The target was a bacterial plasmid stabilization protein.

Target sequence: MSPRQIDVHPEAVAEARAAAQWYRERSALATDAFLAELDRAVERITENPEMYPRYVRGTRRYLLQRFPFYLVYREVSGKLEVVAIAHGRRKPGYWKRRIA

Starting nanobody, numbered sequentially along the chain: QVQLVESGGGLVQAGGSLRLSCAASERIDSSKIVGWFRQAPGKEREFVAAIIRRIGLTDYADSVKGRFTISRDNNKNTISLQMNSLKPEDTAVYYCAASHRPNSDYRASTYDHWGQGTQVTVSS

Computed backbone of the complex, before any changes:
Amino acid sequence: MSPRQIDVHPEAVAEARAAAQWYRERSALATDAFLAELDRAVERITENPEMYPRYVRGTRRYLLQRFPFYLVYREVSGKLEVVAIAHGRRKPGYWKRRIA
Amino acid sequence: QVQLVESGGGLVQAGGSLRLSCAASERIDSSKIVGWFRQAPGKEREFVAAIIRRIGLTDYADSVKGRFTISRDNNKNTISLQMNSLKPEDTAVYYCAASHRPNSDYRASTYDHWGQGTQVTVSS
Repeated sequence: MSPRQIDVHPEAVAEARAAAQWYRERSALATDAFLAELDRAVERITENPEMYPRYVRGTRRYLLQRFPFYLVYREVSGKLEVVAIAHGRRKPGYWKRRIA
Repeated sequence: QVQLVESGGGLVQAGGSLRLSCAASERIDSSKIVGWFRQAPGKEREFVAAIIRRIGLTDYADSVKGRFTISRDNNKNTISLQMNSLKPEDTAVYYCAASHRPNSDYRASTYDHWGQGTQVTVSS
């Protein structure tokens, strides 16, 4: 199968940047592990977009193993989009306006 | 074999702008981080900017924050460095580099692939 195209919503990128900065101020090892898990998550979603549990509003979510974050993503018109990179303590669905 | 090719260098007046591009072979499309380094005469190679290709996360050296922007092309085969408000101290050879693993300290020694460099000269 050819690799699918995936986009990351600008607000999701901002969420990842904030989290990475928070870890960077505290531990280089944690930052490297966090970035590696994020990159692996996007890779796995792209390879098998239907493998992970359905979520709300036609999305699916991928939970990171070692960090309290999950990726919310969807497929629209054959294109994958990461809508949020959400901390587990955030209000569920706070990202809903990104998919209006 | 893996190749990185820089373009866009040149001579520019202080306060001016240049846009560098880095083209990569398909074999490094899975690179985790692409970055720009620079080396002025008599100095060590220093980090300028980096982007994690899959998620688009960016980071910058303090000396260039607010003036330089790293981005990926819509075709995702090139990484660009937009350099605005250039200063004479930005004069250097600029190198594109790639690493197959995320790295929070951006040390040159952790990058696996390097371009040949492109000269940027900023005149007073």

All structures were computed, and every statement about binding rests on a prediction for the interface, not on a measurement.

## Step 1: CDR2

With I52S, L57E and T58S, the nanobody was expected to be a much weaker binder than the starting template. Its I52 had packed against target L35, and L57 against target R17, while T58 only grazed R17. The variant could not be placed reliably, so its contacts were unknown. Replacing hydrophobic side chains with polar ones may have removed useful packing.

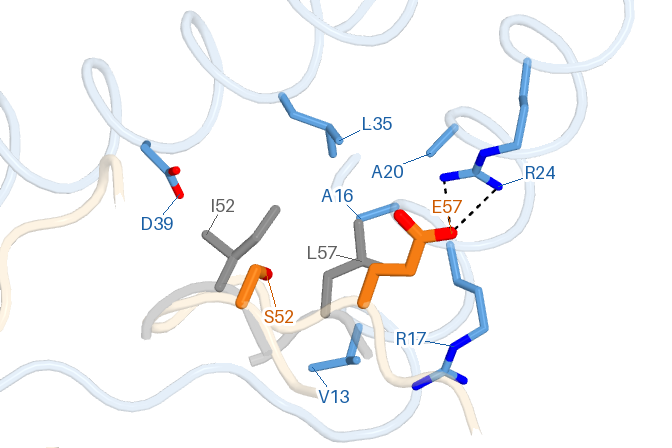
L57E and I52S near target R17 and L35, with old side chains gray, new ones orange and target residues blue. Throughout, dashed lines are the polar contacts of just the one model drawn; the discussion ignores those that don't recur across predictions.

## Step 2: CDR2 and CDR3

R54H, T58I and Y106D came out behind in the prediction. Binder R54 had formed salt bridges with target D39 and E43 and packed against V42, whereas T58 and Y106 were peripheral. Histidine is shorter and mostly uncharged, but without a dependable pose the loss could not be assigned to it.

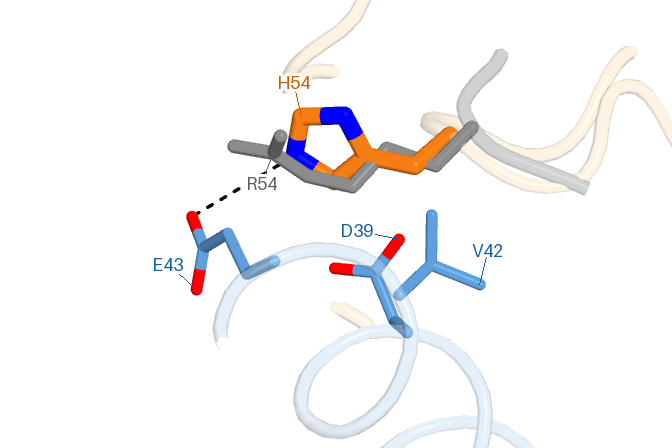
R54H with target D39, V42 and E43.

## Step 3: CDR1

The pair K32R and I33Q was computed to be highly favorable and became the template. Binder K32 had formed a salt bridge with target D39. R32 kept it, packed against D39 and also reached E43, plausibly because arginine's broad charged group can span neighboring carboxylates. Position 33 made no lasting contact with either side chain, though an indirect contribution remained possible. Binder I55 also traded target V42 for D39.

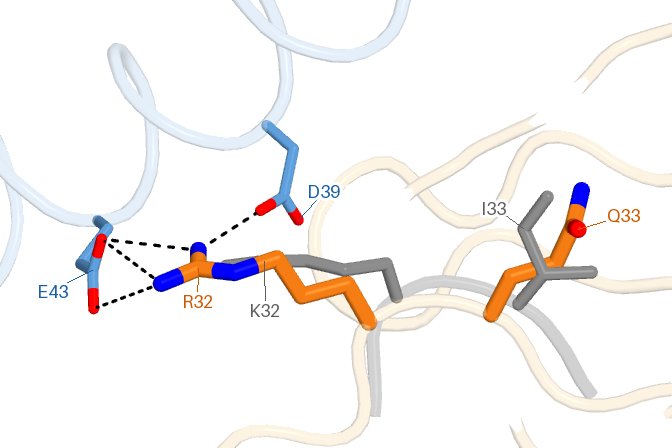
K32R and I33Q with target D39 and E43.

## Step 4: CDR3

H100E with N103T came out level with the template in the prediction and was not kept. Binder position 100 stayed off the target, and T103 merely brushed target D32 and L35 where asparagine had brushed D32. Binder R54 lost its packing on D39 but retained its salt bridges.

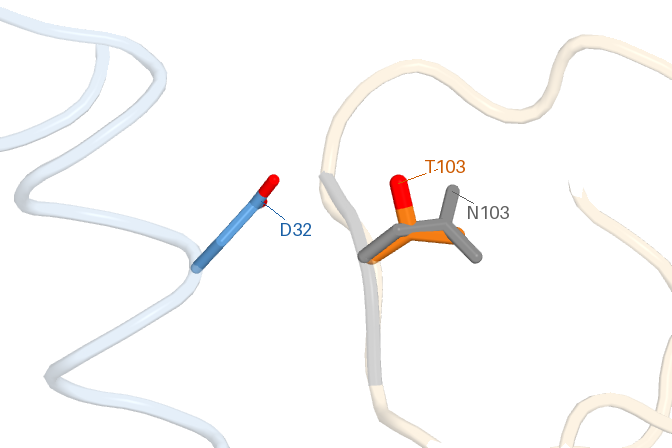
N103T beside target D32.

## Step 5: CDR2

A much weaker binder was expected from I55F and L57I. In the template, I55 lay against target L38 and D39, and L57 against R17. No trustworthy pose emerged for the variant. Both substitutions preserved hydrophobicity, suggesting that shape mattered: the larger ring or the altered branching may have fitted poorly.

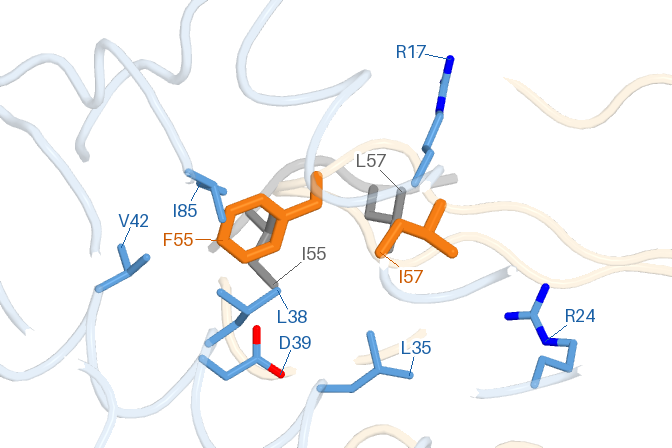
I55F and L57I near target R17, L38 and D39.

## Step 6: CDR2 and CDR3

Together, R54K, S104P and Y106N were computed to be very unfavorable. Binder K54 still packed against target D39 and V42 and gained a backbone hydrogen bond to D39, but the salt bridges of both R54 and R32 disappeared. S104 had packed on target T31 and hydrogen-bonded to D32 through backbone and side chain. Proline, lacking both an amide hydrogen and a hydroxyl, only packed against D32. N106 lost a faint contact with target R24. Either cluster of lost polar contacts could have explained the decline.

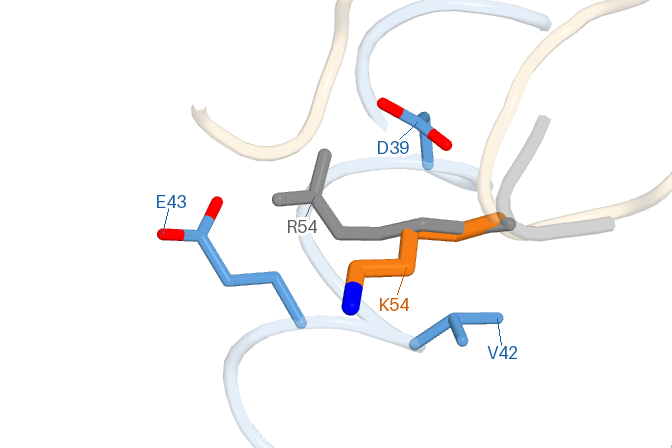
R54K with target D39, V42 and E43.

## Step 7: CDR2 and CDR3

R54H and Y106F left predicted binding essentially unchanged, and the template stayed. Binder H54 gave up the salt bridges but packed against target D39, V42 and E43, with a backbone hydrogen bond to D39. F106 made no steady contact. Binder I52 picked up packing on D39, and R32 on the like-charged target R40. A charge at 54 thus appeared dispensable here, perhaps because R32, absent in step 2, still paired with both acids.

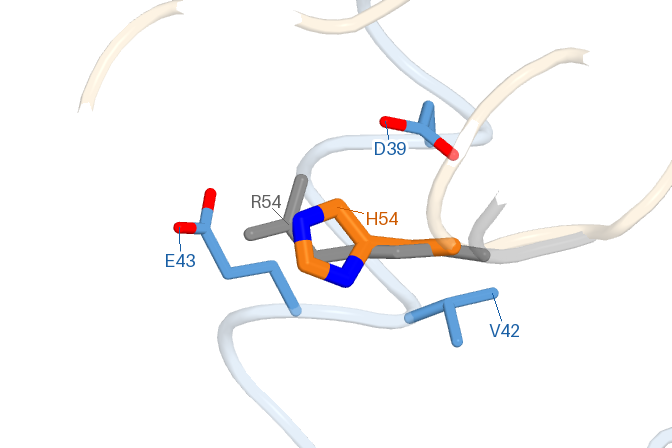
R54H against target D39, V42 and E43.

## Step 8: CDR2 and CDR3

The variant carrying I55V and N103Y fell far behind in the prediction. The pose shifted: binder V55 kept target L38 but exchanged D39 for I85, and Y103 grazed D39 instead of D32. Binder R53 gained packing on L35 and a salt bridge to D39, and R54 a backbone hydrogen bond. These gains apparently did not offset R32 losing its hold on D39 and E43.

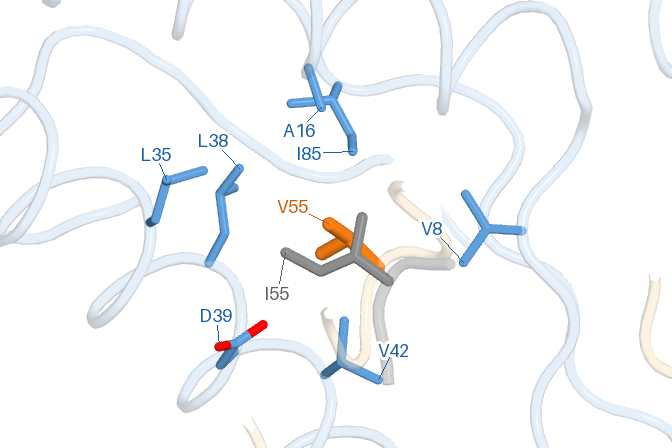
I55V near target L38, D39 and I85.

## Step 9: CDR2 and CDR3

R54Y, L57D and N103K were expected to give a far weaker binder. The substitutions removed the arginine facing target D39 and E43, replaced the leucine lying on R17 and put a charge near D32. The resulting pose was too uncertain to interpret. As in step 1, an acid at binder position 57 brought no evident benefit, despite the positive target residue nearby.

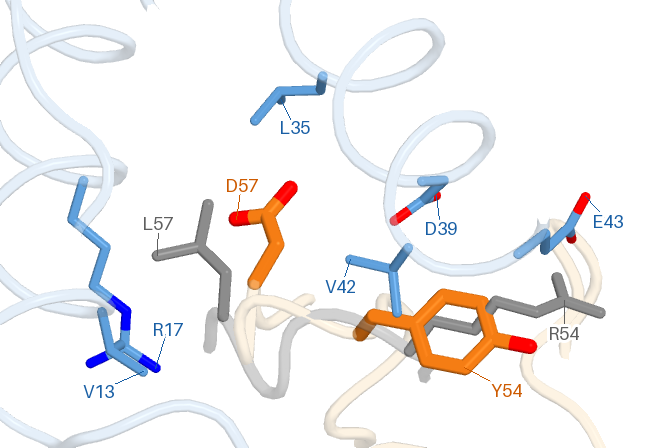
R54Y and L57D near target R17, D39 and E43.

## Step 10: CDR3

P102R with S104G was computed to be strongly unfavorable. Binder P102 had rested on target L35 and A36, and S104 had hydrogen-bonded to D32. Neither replacement held a steady contact. The pose moved, and binder R32 lost D39 and E43 while R53 engaged D39. Removing a rigid proline and adding a flexible glycine may have loosened the loop that positioned the nanobody.

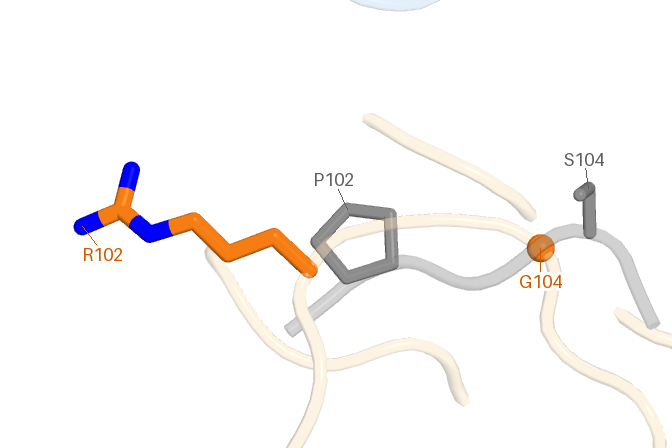
S104G and P102R, with the old binder laid onto the new pose and no target residue close enough to draw.

## Step 11: CDR2 and CDR3

With I52V, D59S and R101Y, the design was expected to be a stronger binder and became the template. Binder R101 had made no stable contact, whereas Y101 packed against target D32, A33 and A36, where small alanines plausibly left room for a ring. V52 packed on D39 instead of L35, and S59 gave up the salt bridge to target R24. Binder R32 added packing on R40, R54 gained a backbone hydrogen bond to D39, and I55 left D39. The tyrosine was an attractive explanation but was never tested alone.

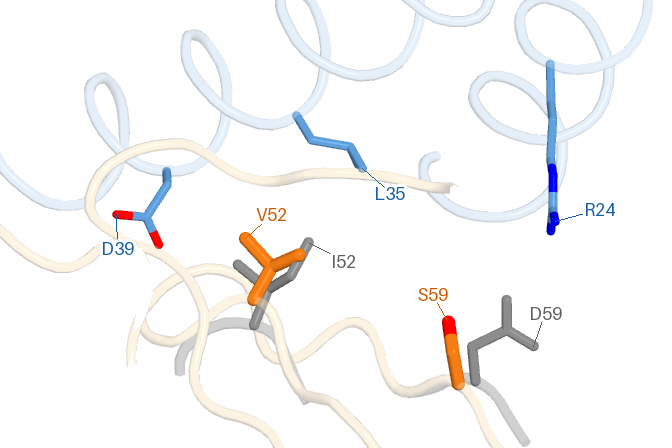
I52V and D59S with target R24, L35 and D39.

## Step 12: CDR2 and CDR3

S59D and N103T were computed to be neutral and were not carried forward. Binder D59 restored the salt bridge to target R24, while position 103 still only skimmed D32. That bridge seemed to add little, perhaps because pairing the charges barely repaid the cost of removing their water.

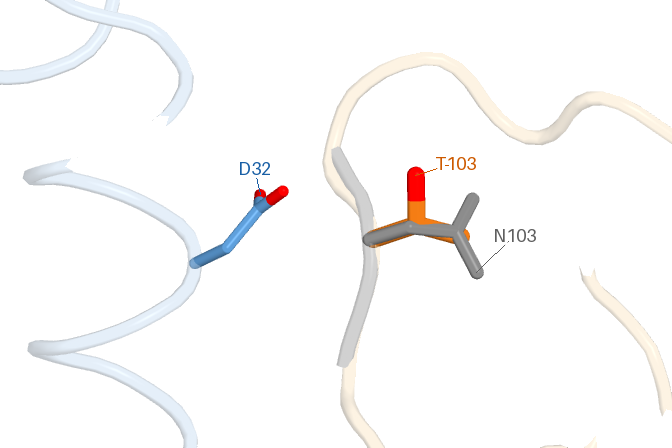
N103T next to target D32.

## Step 13: All three loops

The prediction put R32L, G56A and N103P well behind the template, by a large margin. Binder L32 lost all of arginine's contacts, including the salt bridges to target D39 and E43. A56 remained marginal near target V13, and P103 drifted from D32. Binder V52, Y101 and P102 each lost packing, though R53 paired with D39 and L57 reached L35. The missing charge was a likely contributor, but the added proline could also have distorted CDR3.

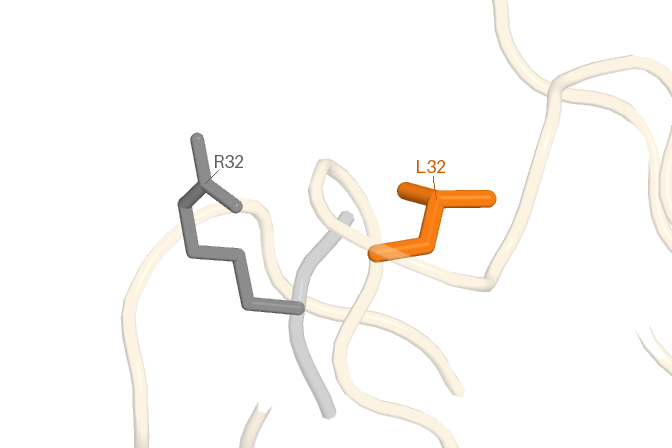
R32L, with the old binder laid onto the new pose and no target residue near enough to draw.

## Step 14: CDR2 and CDR3

V52I plus N103T was expected to be a weaker binder. I52 returned from target D39 to L35, and T103 stayed peripheral. Binder I55 regained D39, but R32 lost packing on R40, R54 its backbone hydrogen bond, and Y101 its contact with A36. Since N103T had appeared in neutral variants, this hinted that the smaller valine let neighboring residues settle better.

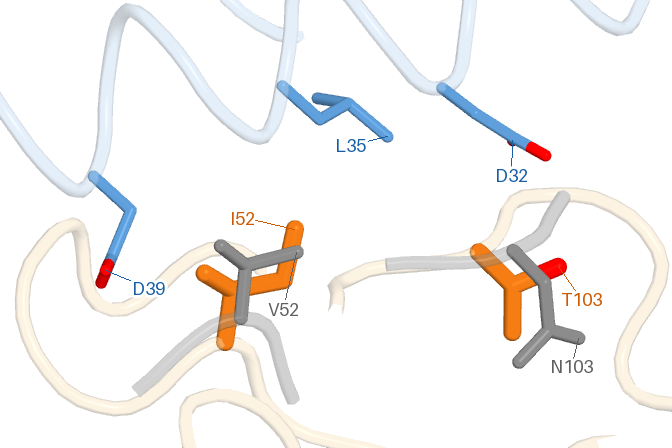
V52I and N103T with target D32, L35 and D39.

## Step 15: CDR1 and CDR2

R27S, D29Q and R53K came out even in the prediction, so the template was retained. Binder position 27 remained off the target, while positions 29 and 53 only grazed target E43 and D39, respectively. These edge positions appeared tolerant.

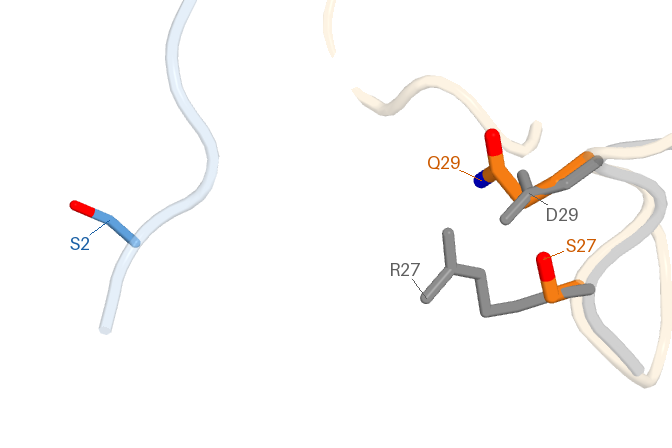
D29Q and R27S with target S2.

## Step 16: CDR3

N103T with D112E was computed to be unfavorable. Binder position 103 still brushed target D32, and neither acid at 112 made a lasting contact. The contacts did not explain the loss.

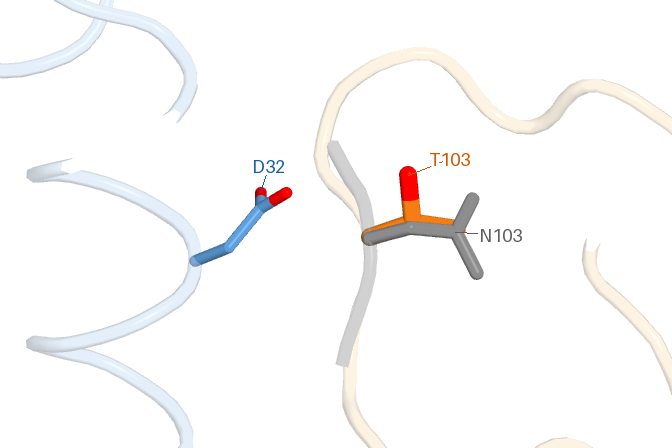
N103T alongside target D32.

## What the predictions favored

The best design came from step 11. It carried K32R, I33Q, I52V, D59S and R101Y and was expected to be a much stronger binder than the start, with a confidently modelled interface.

Final sequence: QVQLVESGGGLVQAGGSLRLSCAASERIDSSRQVGWFRQAPGKEREFVAAIVRRIGLTSYADSVKGRFTISRDNNKNTISLQMNSLKPEDTAVYYCAASHYPNSDYRASTYDHWGQGTQVTVSS

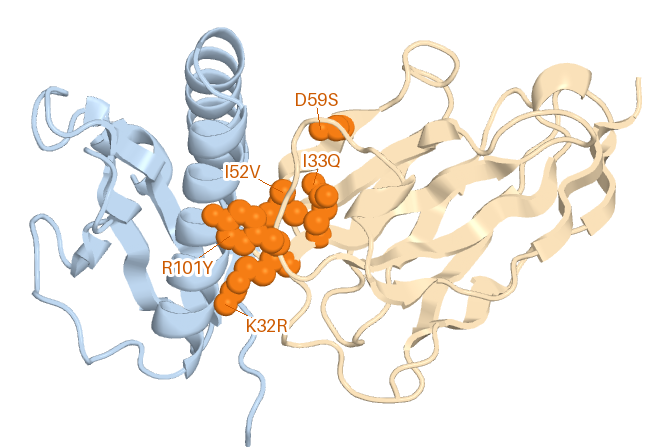
The final complex, with the target pale blue, the binder pale orange and side chains differing from the start as orange spheres.

The predictions favored arginine at binder position 32, pairing with D39 and E43 on the target's helix. Binder R54 shared those acids and packed on V42, although histidine was tolerated alongside R32. Farther along the helix, they favored an aromatic Y101 over target D32, A33 and A36, a rigid P102 on L35 and A36, and a small, hydrogen-bonding S104 at D32.

In CDR2, aliphatic side chains fared best: V52 against target D39, I55 against V8 and I85 in the final model, and L57 against A16 and R17. Framework N75 also hydrogen-bonded to target Q5. A salt bridge from binder position 59 appeared optional.

The predictions disfavored variants that displaced R32 from the acids, replaced P102 or S104, reshaped I55 or put an acid at 57. Because substitutions always came in groups, each single-position preference remained an inference.